# Mutational analysis of a nanobody against a DUF424 domain-containing protein

## Sequences and binding site

The target was a DUF424 domain-containing protein from Candidatus Woesearchaeota; the sequence used may be one domain of it. The binder was a nanobody (VHH) of 125 residues. Both chains were numbered sequentially, so the nanobody positions do not follow an antibody numbering scheme.

Target sequence: MIAKQHKTENGTVLAVVDEKLAGKKFEEGRLQLDLSADFYNGEKVSEEELLQLMKSAYIINITGKKSVEIAIRNNFIEKDAIIVIAGIPHAQCVILRSESFYTRRL

Starting nanobody: QVQLVESGGGSVQAGGSLRLSCAASGSTFSIFTVGWFRQAPGKEREGVAALFKFSGIIYYADSVKGRFTVSLDNAKNTVYLQMNSLKPEDTALYYCAAATPFGGYDAREADFDYWGQGTQVTVSA

Backbone model:
């Protein structure tokens, strides 16, 4: 998989894409999916490395059958959150910070 | 907290081109989506194009697909709308819009929190 971290004020946005899809563009209906964009232009990671990155992410954006299956299997993404663009599964998940104490945060 | 200022509007003959610019200022690094809307006389405001910054997804309305291109220059905090092969039907007040919340990929007006004042585009036959 290819993964890239993007730091924001609210936390890390993790971009994940299957290696075979990296650098490609797809279109279906009103939507275009540009996997050549800098957002996805990260580095190769193992499944183990990807799981560590997902644990620290604020938002996960993930594209491709292999990457999405890994995220589902490890309970980062629900099947209901998957959309399909040009036959390619894509999901975006906002990771609400788990409450380790009695307070709830945005 | 975010201010949007459009420019580049004007008059052009059918078949011509215009490039709209939208400069963003303020707390812009929390912006998830930037987009363009337009309102023609007597019609409701409609989504024209949107760029979903943290997904690599771009939306285009059917009426502009293949003719209009949205892009973002992060270094300048500026979103552009390149409008080619303009038609009289493209005559409208064009608004830049931005969203901080995570939403769907359908460019609905209600999902956008920040709006510019609009720039007029007029396309004569």
């Amino acid at each position: 998989m290819i993964a890239k971290q993007h730091k924001t004020e609210n936390g890390t946005v993790l971009a994940v894409v299957d290696e075979k899809l990296a650098g490609k563009k797809f279109e279906e209906g009103r939507l275009q999916l540009d996997l050549s964009a800098d957002f996805y232009n990260g580095e190769k990671v193992s499944e183990e490395e990807l799981l560590q990155l997902m644990k620290s992410a604020y938002i996960i954006n993930i594209t491709g059958k292999k990457s999405v299956e890994i995220a589902i299997r490890n309970n980062f993404i629900e099947k209901d959150a998957i959309i399909v663009i040009a036959g390619i599964p894509h999901a975006q998940c906002v990771i609400l910070r788990s409450e380790s104490f009695y307070t709830r945060r945005l | 907290q975010v201010q949007l200022v459009e420019s580049g509007g004007g008059s052009v003959q059918a078949g011509g081109s215009l490039r709209l610019s939208c400069a963003a200022s303020g707390s812009t690094f929390s912006i998830f989506t930037v987009g363009w809307f337009r309102q023609a006389p007597g019609k409701e405001r409609e989504g024209v194009a949107a760029l979903f910054k943290f997904s690599g997804i771009i939306y285009y309305a059917d009426s502009v697909k293949g003719r209009f291109t949205v892009s973002l220059d992060n270094a300048k905090n500026t979103v552009y709308l390149q409008m080619n092969s303009l038609k009289p039907e493209d005559t409208a007040l064009y608004y830049c819009a931005a969203a901080t919340p995570f939403g769907g990929y359908d460019a609905r007006e209600a999902d956008f929190d920040y709006w510019g004042q609009g720039t007029q585009v007029t396309v004569s036959a």

No binding measurements support the outcomes below; like the structures, they were computed predictions.

The modelled site was built mostly from target strands, with F39 and Y40 on a helix and E9, G29 and R30 in loops. It combined greasy surface (V13, L31, L33, I83, I85) with polar and charged groups (H90, Q92, D34, E27, R30).

In the starting design, CDR2 ran along this surface. Binder G56, I58 and Y60 formed backbone-to-backbone H-bonds with target D34, Q32 and R30. Binder F54 sat against T8, V13 and F39, and I57 against L33, I85 and H90. The backbone of S55 H-bonded to Y40. Framework residues D62 and K65 formed salt bridges with target R30 and E27. From CDR3, Y105 covered L31, I83 and H90 and H-bonded to H90 and Q92, while F102 touched Q92. In CDR1, F29 lay near E9 and F32 near I59.

Each mutant was compared with the reference, meaning the best design up to that point.

## 1. I31->R with G104->D

The first mutant changed I31 in CDR1 and G104 in CDR3. Neither original residue had a lasting contact with the target.

Predicted binding was improved, and both mutations were carried into the reference. R31 formed a salt bridge with target E9, and F102 gained contact with C93, although F29 moved off E9. D104 still touched nothing on the target. Opposite charges at R31 and E9 probably helped, but the two mutations were not separated.

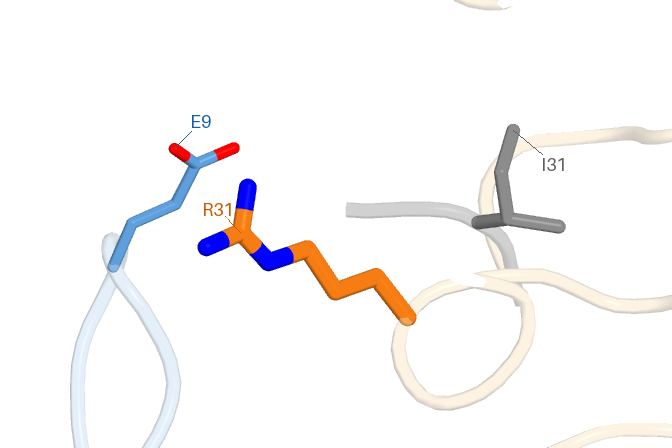
Close-up of I31->R, with the old side chain in gray, the new one in orange and target residue E9 in blue. Only one of the repeated predictions is pictured each time, with dashes for its possible hydrogen bonds; only those that persist from model to model count as bonds in the text.

## 2. G56->Y

G56, in CDR2, had no side chain and joined its backbone to that of target D34 through an H-bond. This mutant placed a large aromatic residue there.

The mutant was predicted to bind worse, and the reference was kept. Y56 touched A37 and F39, but the backbone H-bond with D34 was gone, and F54 lost its own contact with F39. A likely reason is that the bulky ring crowded a place suited to a residue without a side chain.

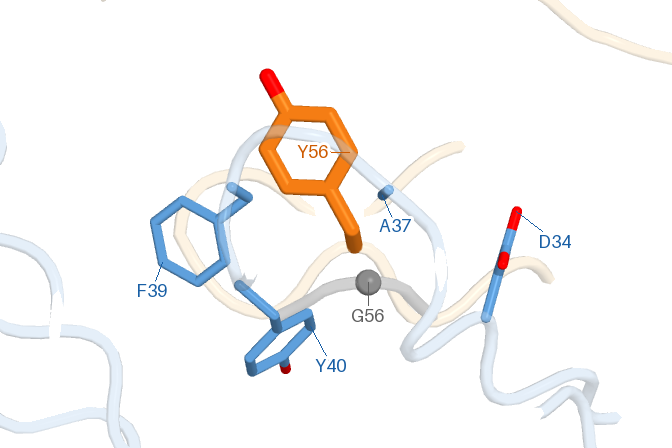
Close-up of G56->Y with target residues D34, A37, F39 and Y40.

## 3. Y105->F

Y105, in CDR3, lay against target L31, I83, H90 and Q92 and H-bonded to H90 and Q92. Phenylalanine kept the ring but removed the hydroxyl group.

The modelled interaction got weaker, so Y105 stayed. F105 still covered L31, I83 and H90, but both H-bonds disappeared. The loss of polar contact beside H90 and Q92 probably accounted for the decline.

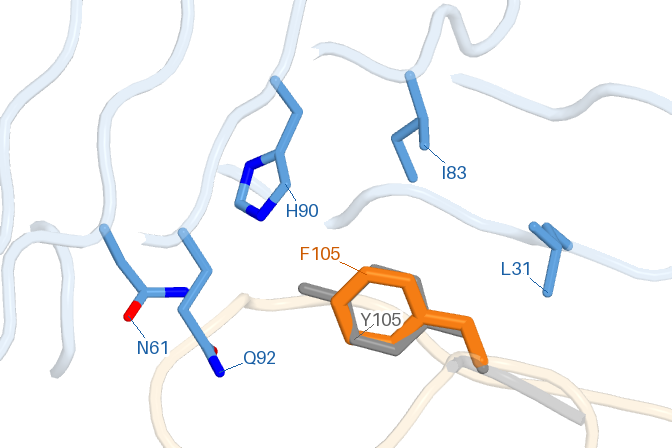
Close-up of Y105->F with target residues L31, N61, I83, H90 and Q92.

## 4. F102->Y with Y105->Q

Two CDR3 residues changed together. F102 was in contact with target Q92, C93, V94 and L106; Y105 had the contacts described for the previous mutant.

This double mutant was expected to be a much weaker binder, and neither mutation was kept. The model gave no trustworthy placement for either new side chain, so no contacts could be read. Loss of the aromatic ring at 105 may have contributed, but the share due to each mutation remained unknown.

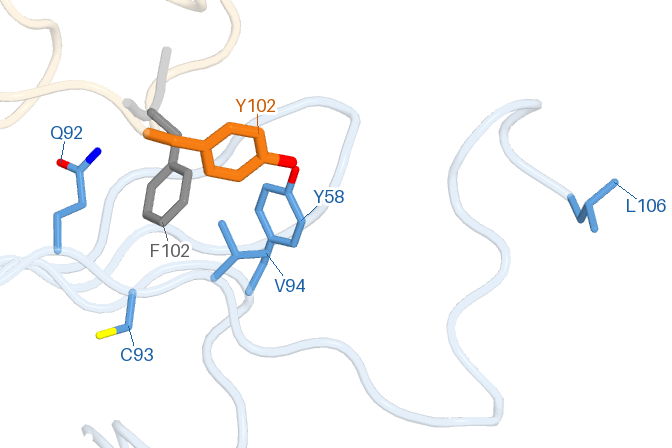
Close-up of F102->Y with target residues Y58, Q92, C93, V94 and L106.

## 5. I58->Y

I58, in CDR2, met the target only through a backbone-to-backbone H-bond with Q32. The mutation replaced a branched aliphatic side chain with an aromatic one carrying a hydroxyl group.

The mutant was expected to be a stronger binder, and Y58 joined R31 and D104 in the reference. Its recorded bond with Q32 was the same as before, and F54 even lost contact with T8. The contacts therefore did not explain the gain.

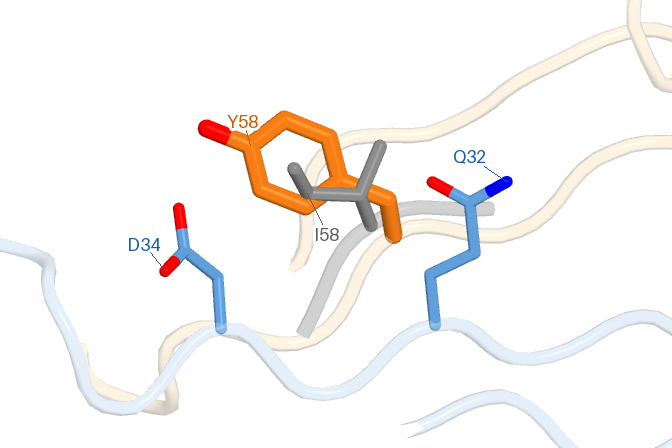
Close-up of I58->Y with target residues Q32 and D34.

## 6. Y58->K

The same position was tested with a long, positively charged side chain. Y58 in the reference had only its backbone H-bond with target Q32.

Predicted binding was reduced, and Y58 was retained. K58 preserved the backbone bond and made no other lasting contact, not even with the nearby acidic D34. As with the previous mutant, the listed contacts left the difference unexplained.

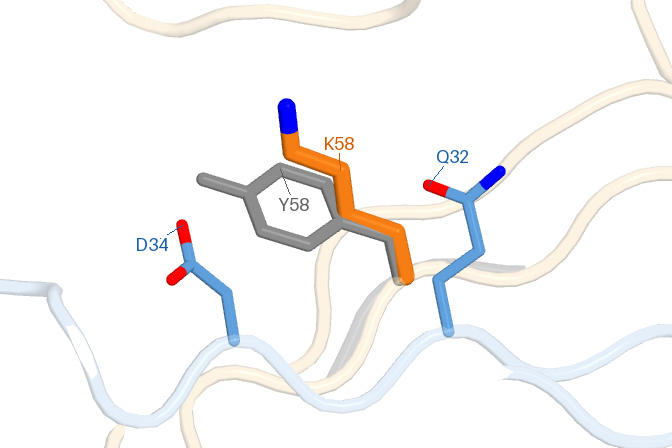
Close-up of Y58->K with target residues Q32 and D34.

## 7. D104->E

D104, in CDR3, made no lasting contact with the target. Glutamate kept the negative charge on a slightly longer side chain.

Predicted binding was essentially unchanged, and the reference kept D104. E104 reached target L106, and F54 regained T8, yet neither contact brought a predicted benefit. The shared charge of the two residues fits the similar result.

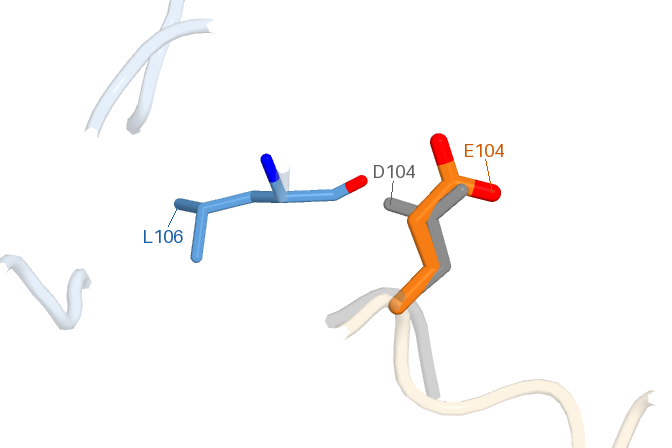
Close-up of D104->E with target residue L106.

## 8. G56->I

G56 was changed again, this time to a branched aliphatic residue. In the reference it still held its backbone H-bond with target D34.

The substitution was computed to be strongly unfavorable and was dropped. I56 kept the bond with D34 and touched F39 and Y40. Elsewhere, S55 lost its backbone H-bond to Y40, and Y105 lost both its H-bond to H90 and its contact with that residue. Added bulk at 56 probably disturbed the neighboring interactions, outweighing the new greasy contact.

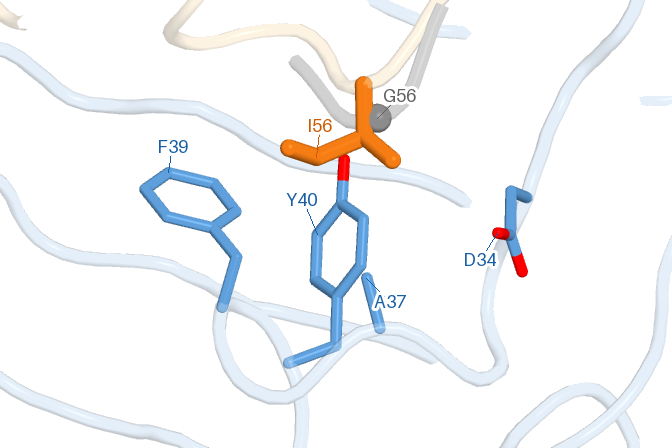
Close-up of G56->I with target residues D34, A37, F39 and Y40.

## 9. Y105->R

Here the aromatic residue at 105 gave way to a long, positively charged one. Y105 had been touching target L31, I83 and H90, with H-bonds to H90 and Q92.

The modelled interaction became much weaker, and Y105 remained in the reference. R105 kept contact only with I83 and formed neither H-bond. Binder Y58 gained contact with D34, while I57 lost L33. A charged side chain was probably a poor replacement for a ring on this partly greasy surface.

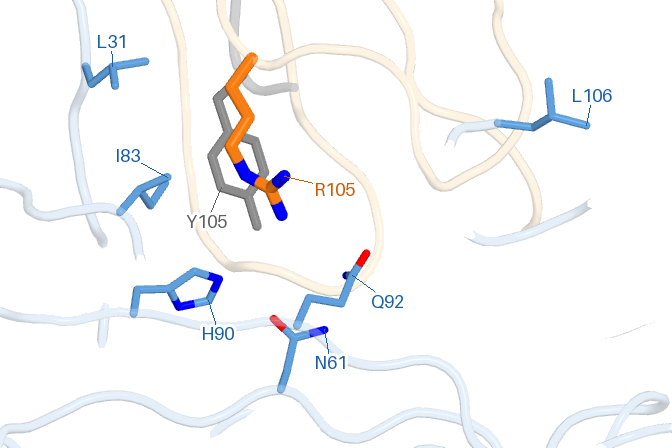
Close-up of Y105->R with target residues L31, N61, I83, H90, Q92 and L106.

## 10. R31->K with P101->I

This mutant exchanged one positive residue for another in CDR1 and altered P101 in CDR3. R31 touched target E9 and formed a salt bridge with it; P101 had no lasting target contact.

No meaningful change in predicted binding was found, and neither mutation was adopted. K31 retained the salt bridge with E9, I101 remained without a target contact, and F54 regained T8. Preserved charge at 31 fits the result, although the pair was tested only together.

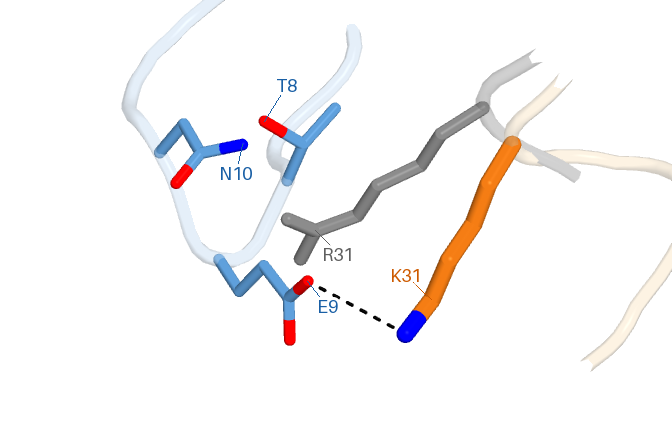
Close-up of R31->K with target residues T8, E9 and N10.

## 11. Y105->L

Leucine at 105 offered a greasy side chain with neither a ring nor a hydroxyl group. The reference Y105 lay against target L31, I83 and H90 and H-bonded to H90 and Q92.

This was expected to be a far weaker binder, and the mutation was rejected. L105 still met L31 and I83, but contact with H90 and both H-bonds were lost. Y58 gained contact with D34. Greasy character alone was probably insufficient at a position that also faced polar groups.

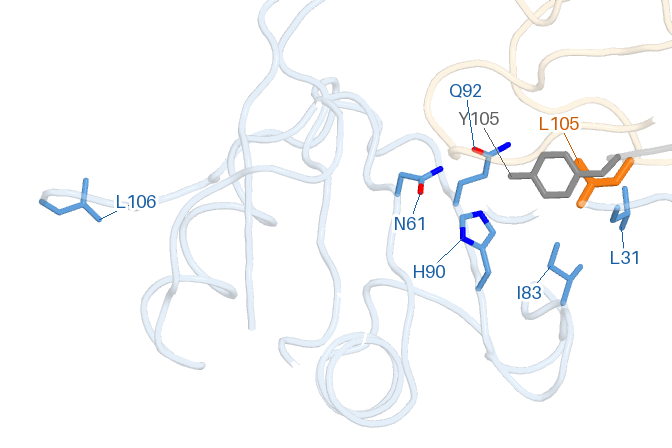
Close-up of Y105->L with target residues L31, N61, I83, H90, Q92 and L106.

## 12. R31->Y with Y58->Q

Two positions already in the reference were altered together. R31 contacted and salt-bridged target E9, and Y58 shared its backbone H-bond with Q32.

The double mutant was predicted to bind worse, so R31 and Y58 both stayed. Y31 lay against T8 instead of pairing with E9. Q58 kept the backbone bond, but Y105 lost its H-bond to Q92. Removing the charge opposite E9 may have contributed, though the effects could not be assigned separately.

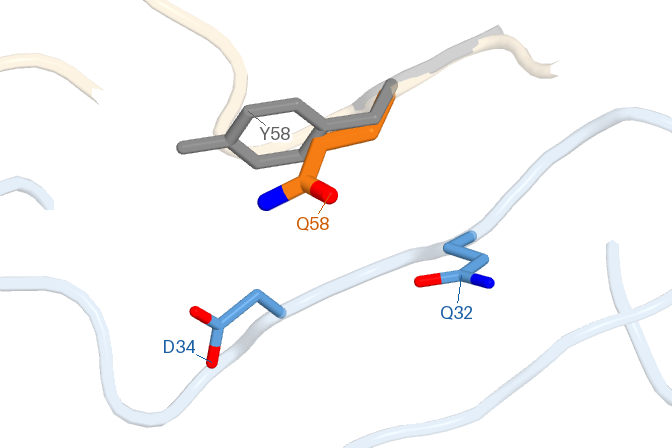
Close-up of Y58->Q with target residues Q32 and D34.

## 13. G56->R with G103->P

A long, charged side chain was placed at 56 while the CDR3 residue G103 became proline. G56 had its backbone H-bond with target D34; G103 had no lasting target contact.

Predicted binding was greatly reduced, and both glycines were kept. R56 preserved the bond with D34 and touched A37, F39 and Y40. I57 gained L31, but F54 lost F39. Crowding from the large side chain at 56 was a plausible factor, but the part played by P103 was not isolated.

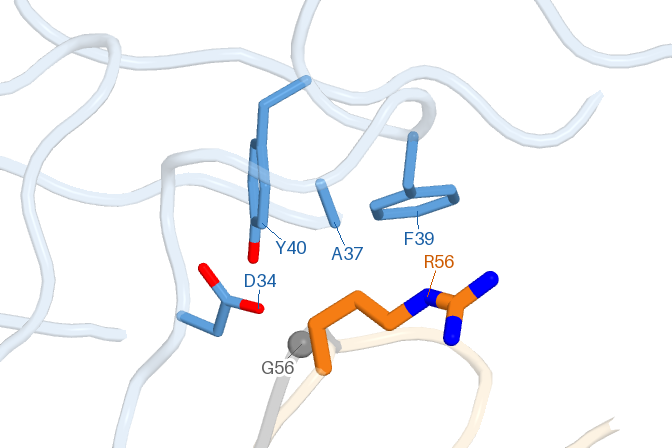
Close-up of G56->R with target residues D34, A37, F39 and Y40.

## 14. F54->W

F54, in CDR2, touched target V13 and F39, and its backbone H-bonded to N61. Tryptophan provided a larger aromatic surface.

The mutation was computed to be favorable, and W54 entered the reference alongside R31, Y58 and D104. It kept the earlier contacts, including the backbone bond, and added H6 and T8. The larger ring system probably covered more of this patch.

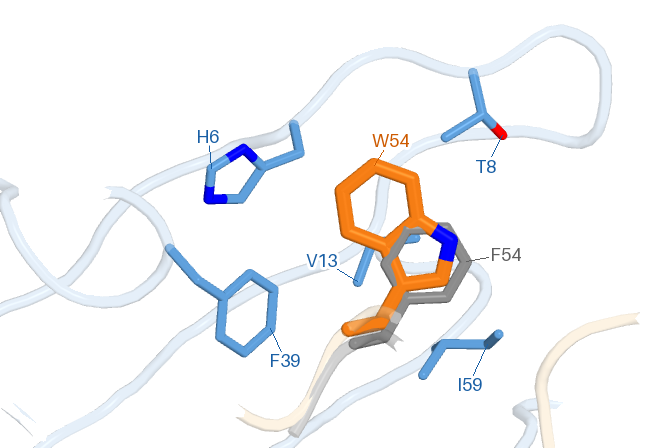
Close-up of F54->W with target residues H6, T8, V13, F39 and I59.

## 15. R31->L with S55->G

This mutant removed the charge at 31 and the small polar side chain at 55. R31 held its salt bridge with target E9, and the backbone of S55 H-bonded to Y40.

It was predicted to bind much worse, and the reference stood. L31 had no lasting target contact, and G55 only grazed F39, Y40 and N61. G103 also lost a backbone H-bond to Q92 that was present in the reference. The lost salt bridge probably mattered, but the test did not separate it from the change at 55.

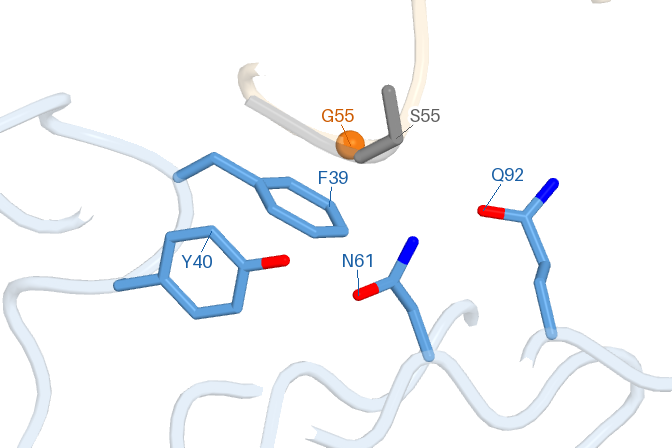
Close-up of S55->G with target residues F39, Y40, N61 and Q92.

## 16. S55->Q

Position 55 was then tested alone with a longer polar side chain. S55 had contributed its backbone H-bond to target Y40.

A large loss in predicted binding followed, and S55 was retained. Q55 kept the bond to Y40 and formed another H-bond with Q92, but G103 and Y105 both lost theirs to Q92. The longer side chain probably displaced interactions that were already in place.

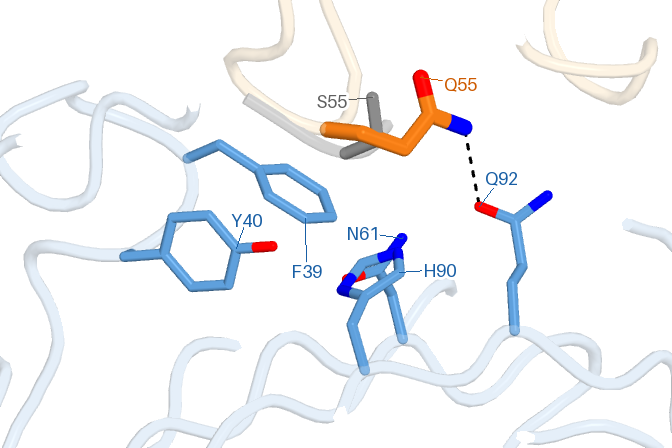
Close-up of S55->Q with target residues F39, Y40, N61, H90 and Q92.

## 17. S30->D with Y105->R

A negative charge was introduced in CDR1 as arginine returned to position 105. S30 had no lasting target contact. Y105 now touched target L31, I83, H90 and Q92 and H-bonded to N61, H90 and Q92.

The combination was computed to be unfavorable and was not adopted. D30 H-bonded to N10, while R105 formed a salt bridge with E28 and touched L31. In exchange, the Y105 H-bonds vanished, I57 lost L33, F102 lost V94, and G103 lost its bond to Q92. The new charged contacts probably did not compensate for the missing tyrosine, although D30 was not tested alone.

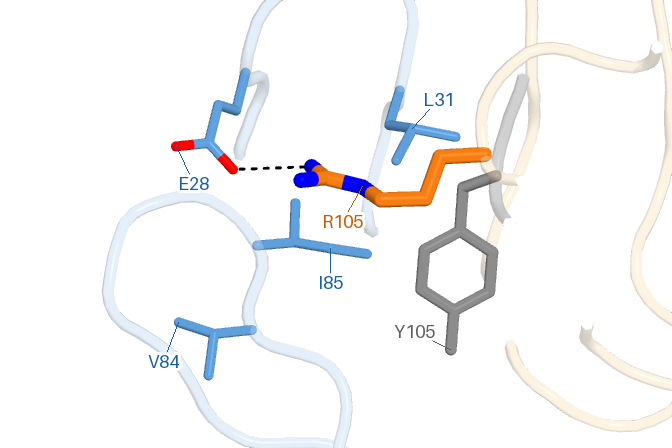
Close-up of Y105->R, with the old binder laid onto the new pose and target residues E28, L31, V84 and I85 drawn.

## 18. G56->A with Y105->R

The smallest possible side chain was added at 56, together with arginine at 105. G56 held its backbone bond with target D34, and Y105 had the same broad contacts as in the previous comparison.

The modelled interaction weakened greatly, and both original residues were kept. A56 maintained the bond and touched D34 and Y40, but R105 contacted only I83. The backbone H-bonds of S55 to Y40 and G103 to Q92 were lost. Loss of the tyrosine was a likely contributor; the cost of alanine itself stayed uncertain.

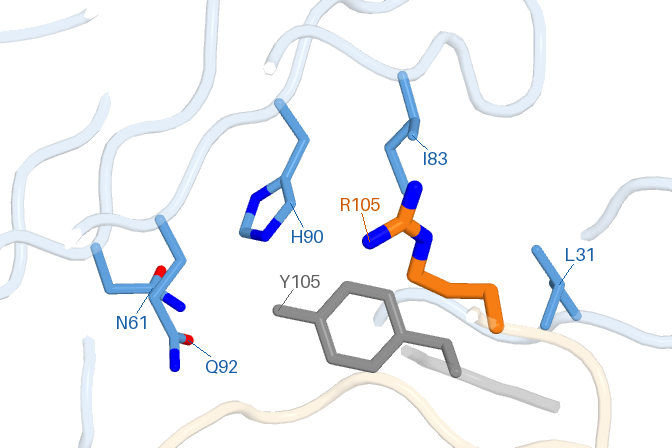
Close-up of Y105->R with target residues L31, N61, I83, H90 and Q92.

## 19. S55->Q with G56->A

Neighboring CDR2 residues were changed together. In the reference, the backbones of S55 and G56 H-bonded to target Y40 and D34, respectively.

This pair was expected to bind far more weakly, and neither mutation was accepted. Both backbone bonds survived. Q55 also touched H90 and H-bonded to Q92, while A56 touched Y40. However, the binder's pose shifted, and Y105 lost its H-bond to Q92. Q55 again probably interfered at Q92, with any contribution from A56 unresolved.

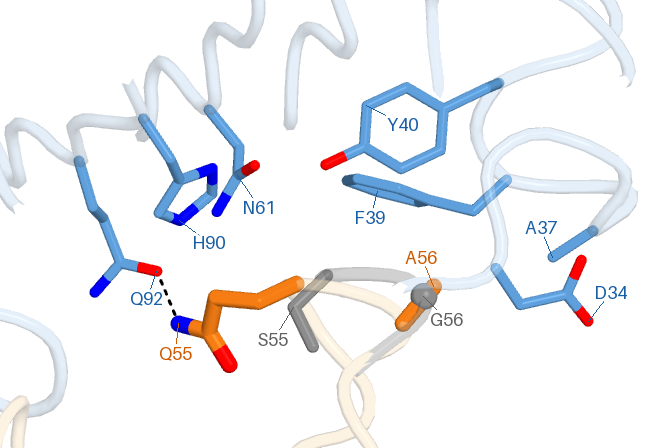
Close-up of G56->A and S55->Q with target residues D34, A37, F39, Y40, N61, H90 and Q92.

## Final design

The best design was the mutant carrying I31->R, F54->W, I58->Y and G104->D. It was predicted to bind far better than the starting nanobody, and its modelled interface was confident.

Final nanobody: QVQLVESGGGSVQAGGSLRLSCAASGSTFSRFTVGWFRQAPGKEREGVAALFKWSGIYYYADSVKGRFTVSLDNAKNTVYLQMNSLKPEDTALYYCAAATPFGDYDAREADFDYWGQGTQVTVSA

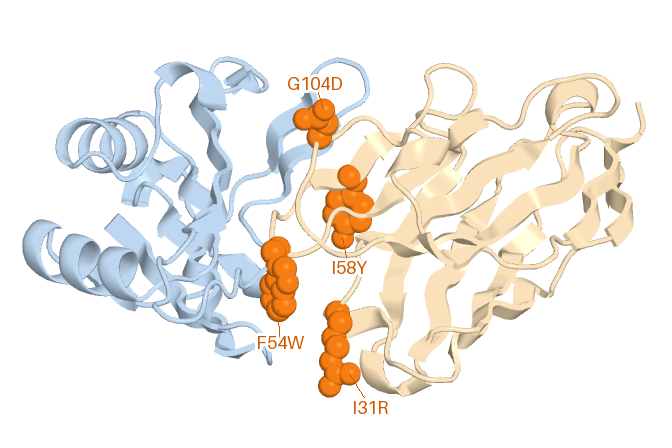
The whole final complex, with the target in pale blue, the binder in pale orange and the side chains that differ from the start as orange spheres.

## What this target wants from a binder

The predictions favored a CDR2 strand held close to the target, with a broad aromatic residue at one end. At 54, tryptophan surpassed phenylalanine and reached H6, T8, V13 and F39. At 56, glycine was preferred: tyrosine and isoleucine were each unfavorable alone, while arginine and alanine appeared only in losing combinations. Keeping the backbone bond with D34 was therefore not enough. At 55, serine was favored over glutamine; glycine was tested only alongside loss of R31.

Position 105 called for tyrosine, which combined a ring for L31, I83 and H90 with H-bonds to polar target residues. Phenylalanine, leucine and arginine each fell short alone, and glutamine failed in a pair. Nearby, F102 covered Q92, C93 and V94, but its replacement was never tested separately.

Position 31 appeared to suit a positive charge facing E9. Arginine arrived with a gain and lysine caused no clear change, while tyrosine and leucine accompanied losses; every one of these tests included a second mutation. At 58, tyrosine was favored over isoleucine and lysine for reasons the contacts did not show. Aspartate and glutamate were equivalent at 104, but the benefit of acidity over glycine was not isolated.

I57, Y59, Y60, D62 and K65 also carried modelled contacts, including the salt bridges to R30 and E27, but were never mutated. The predictions thus favored keeping them, avoiding bulk at 56 and a long side chain at 55, and not trading Y105 for charge or plain greasiness.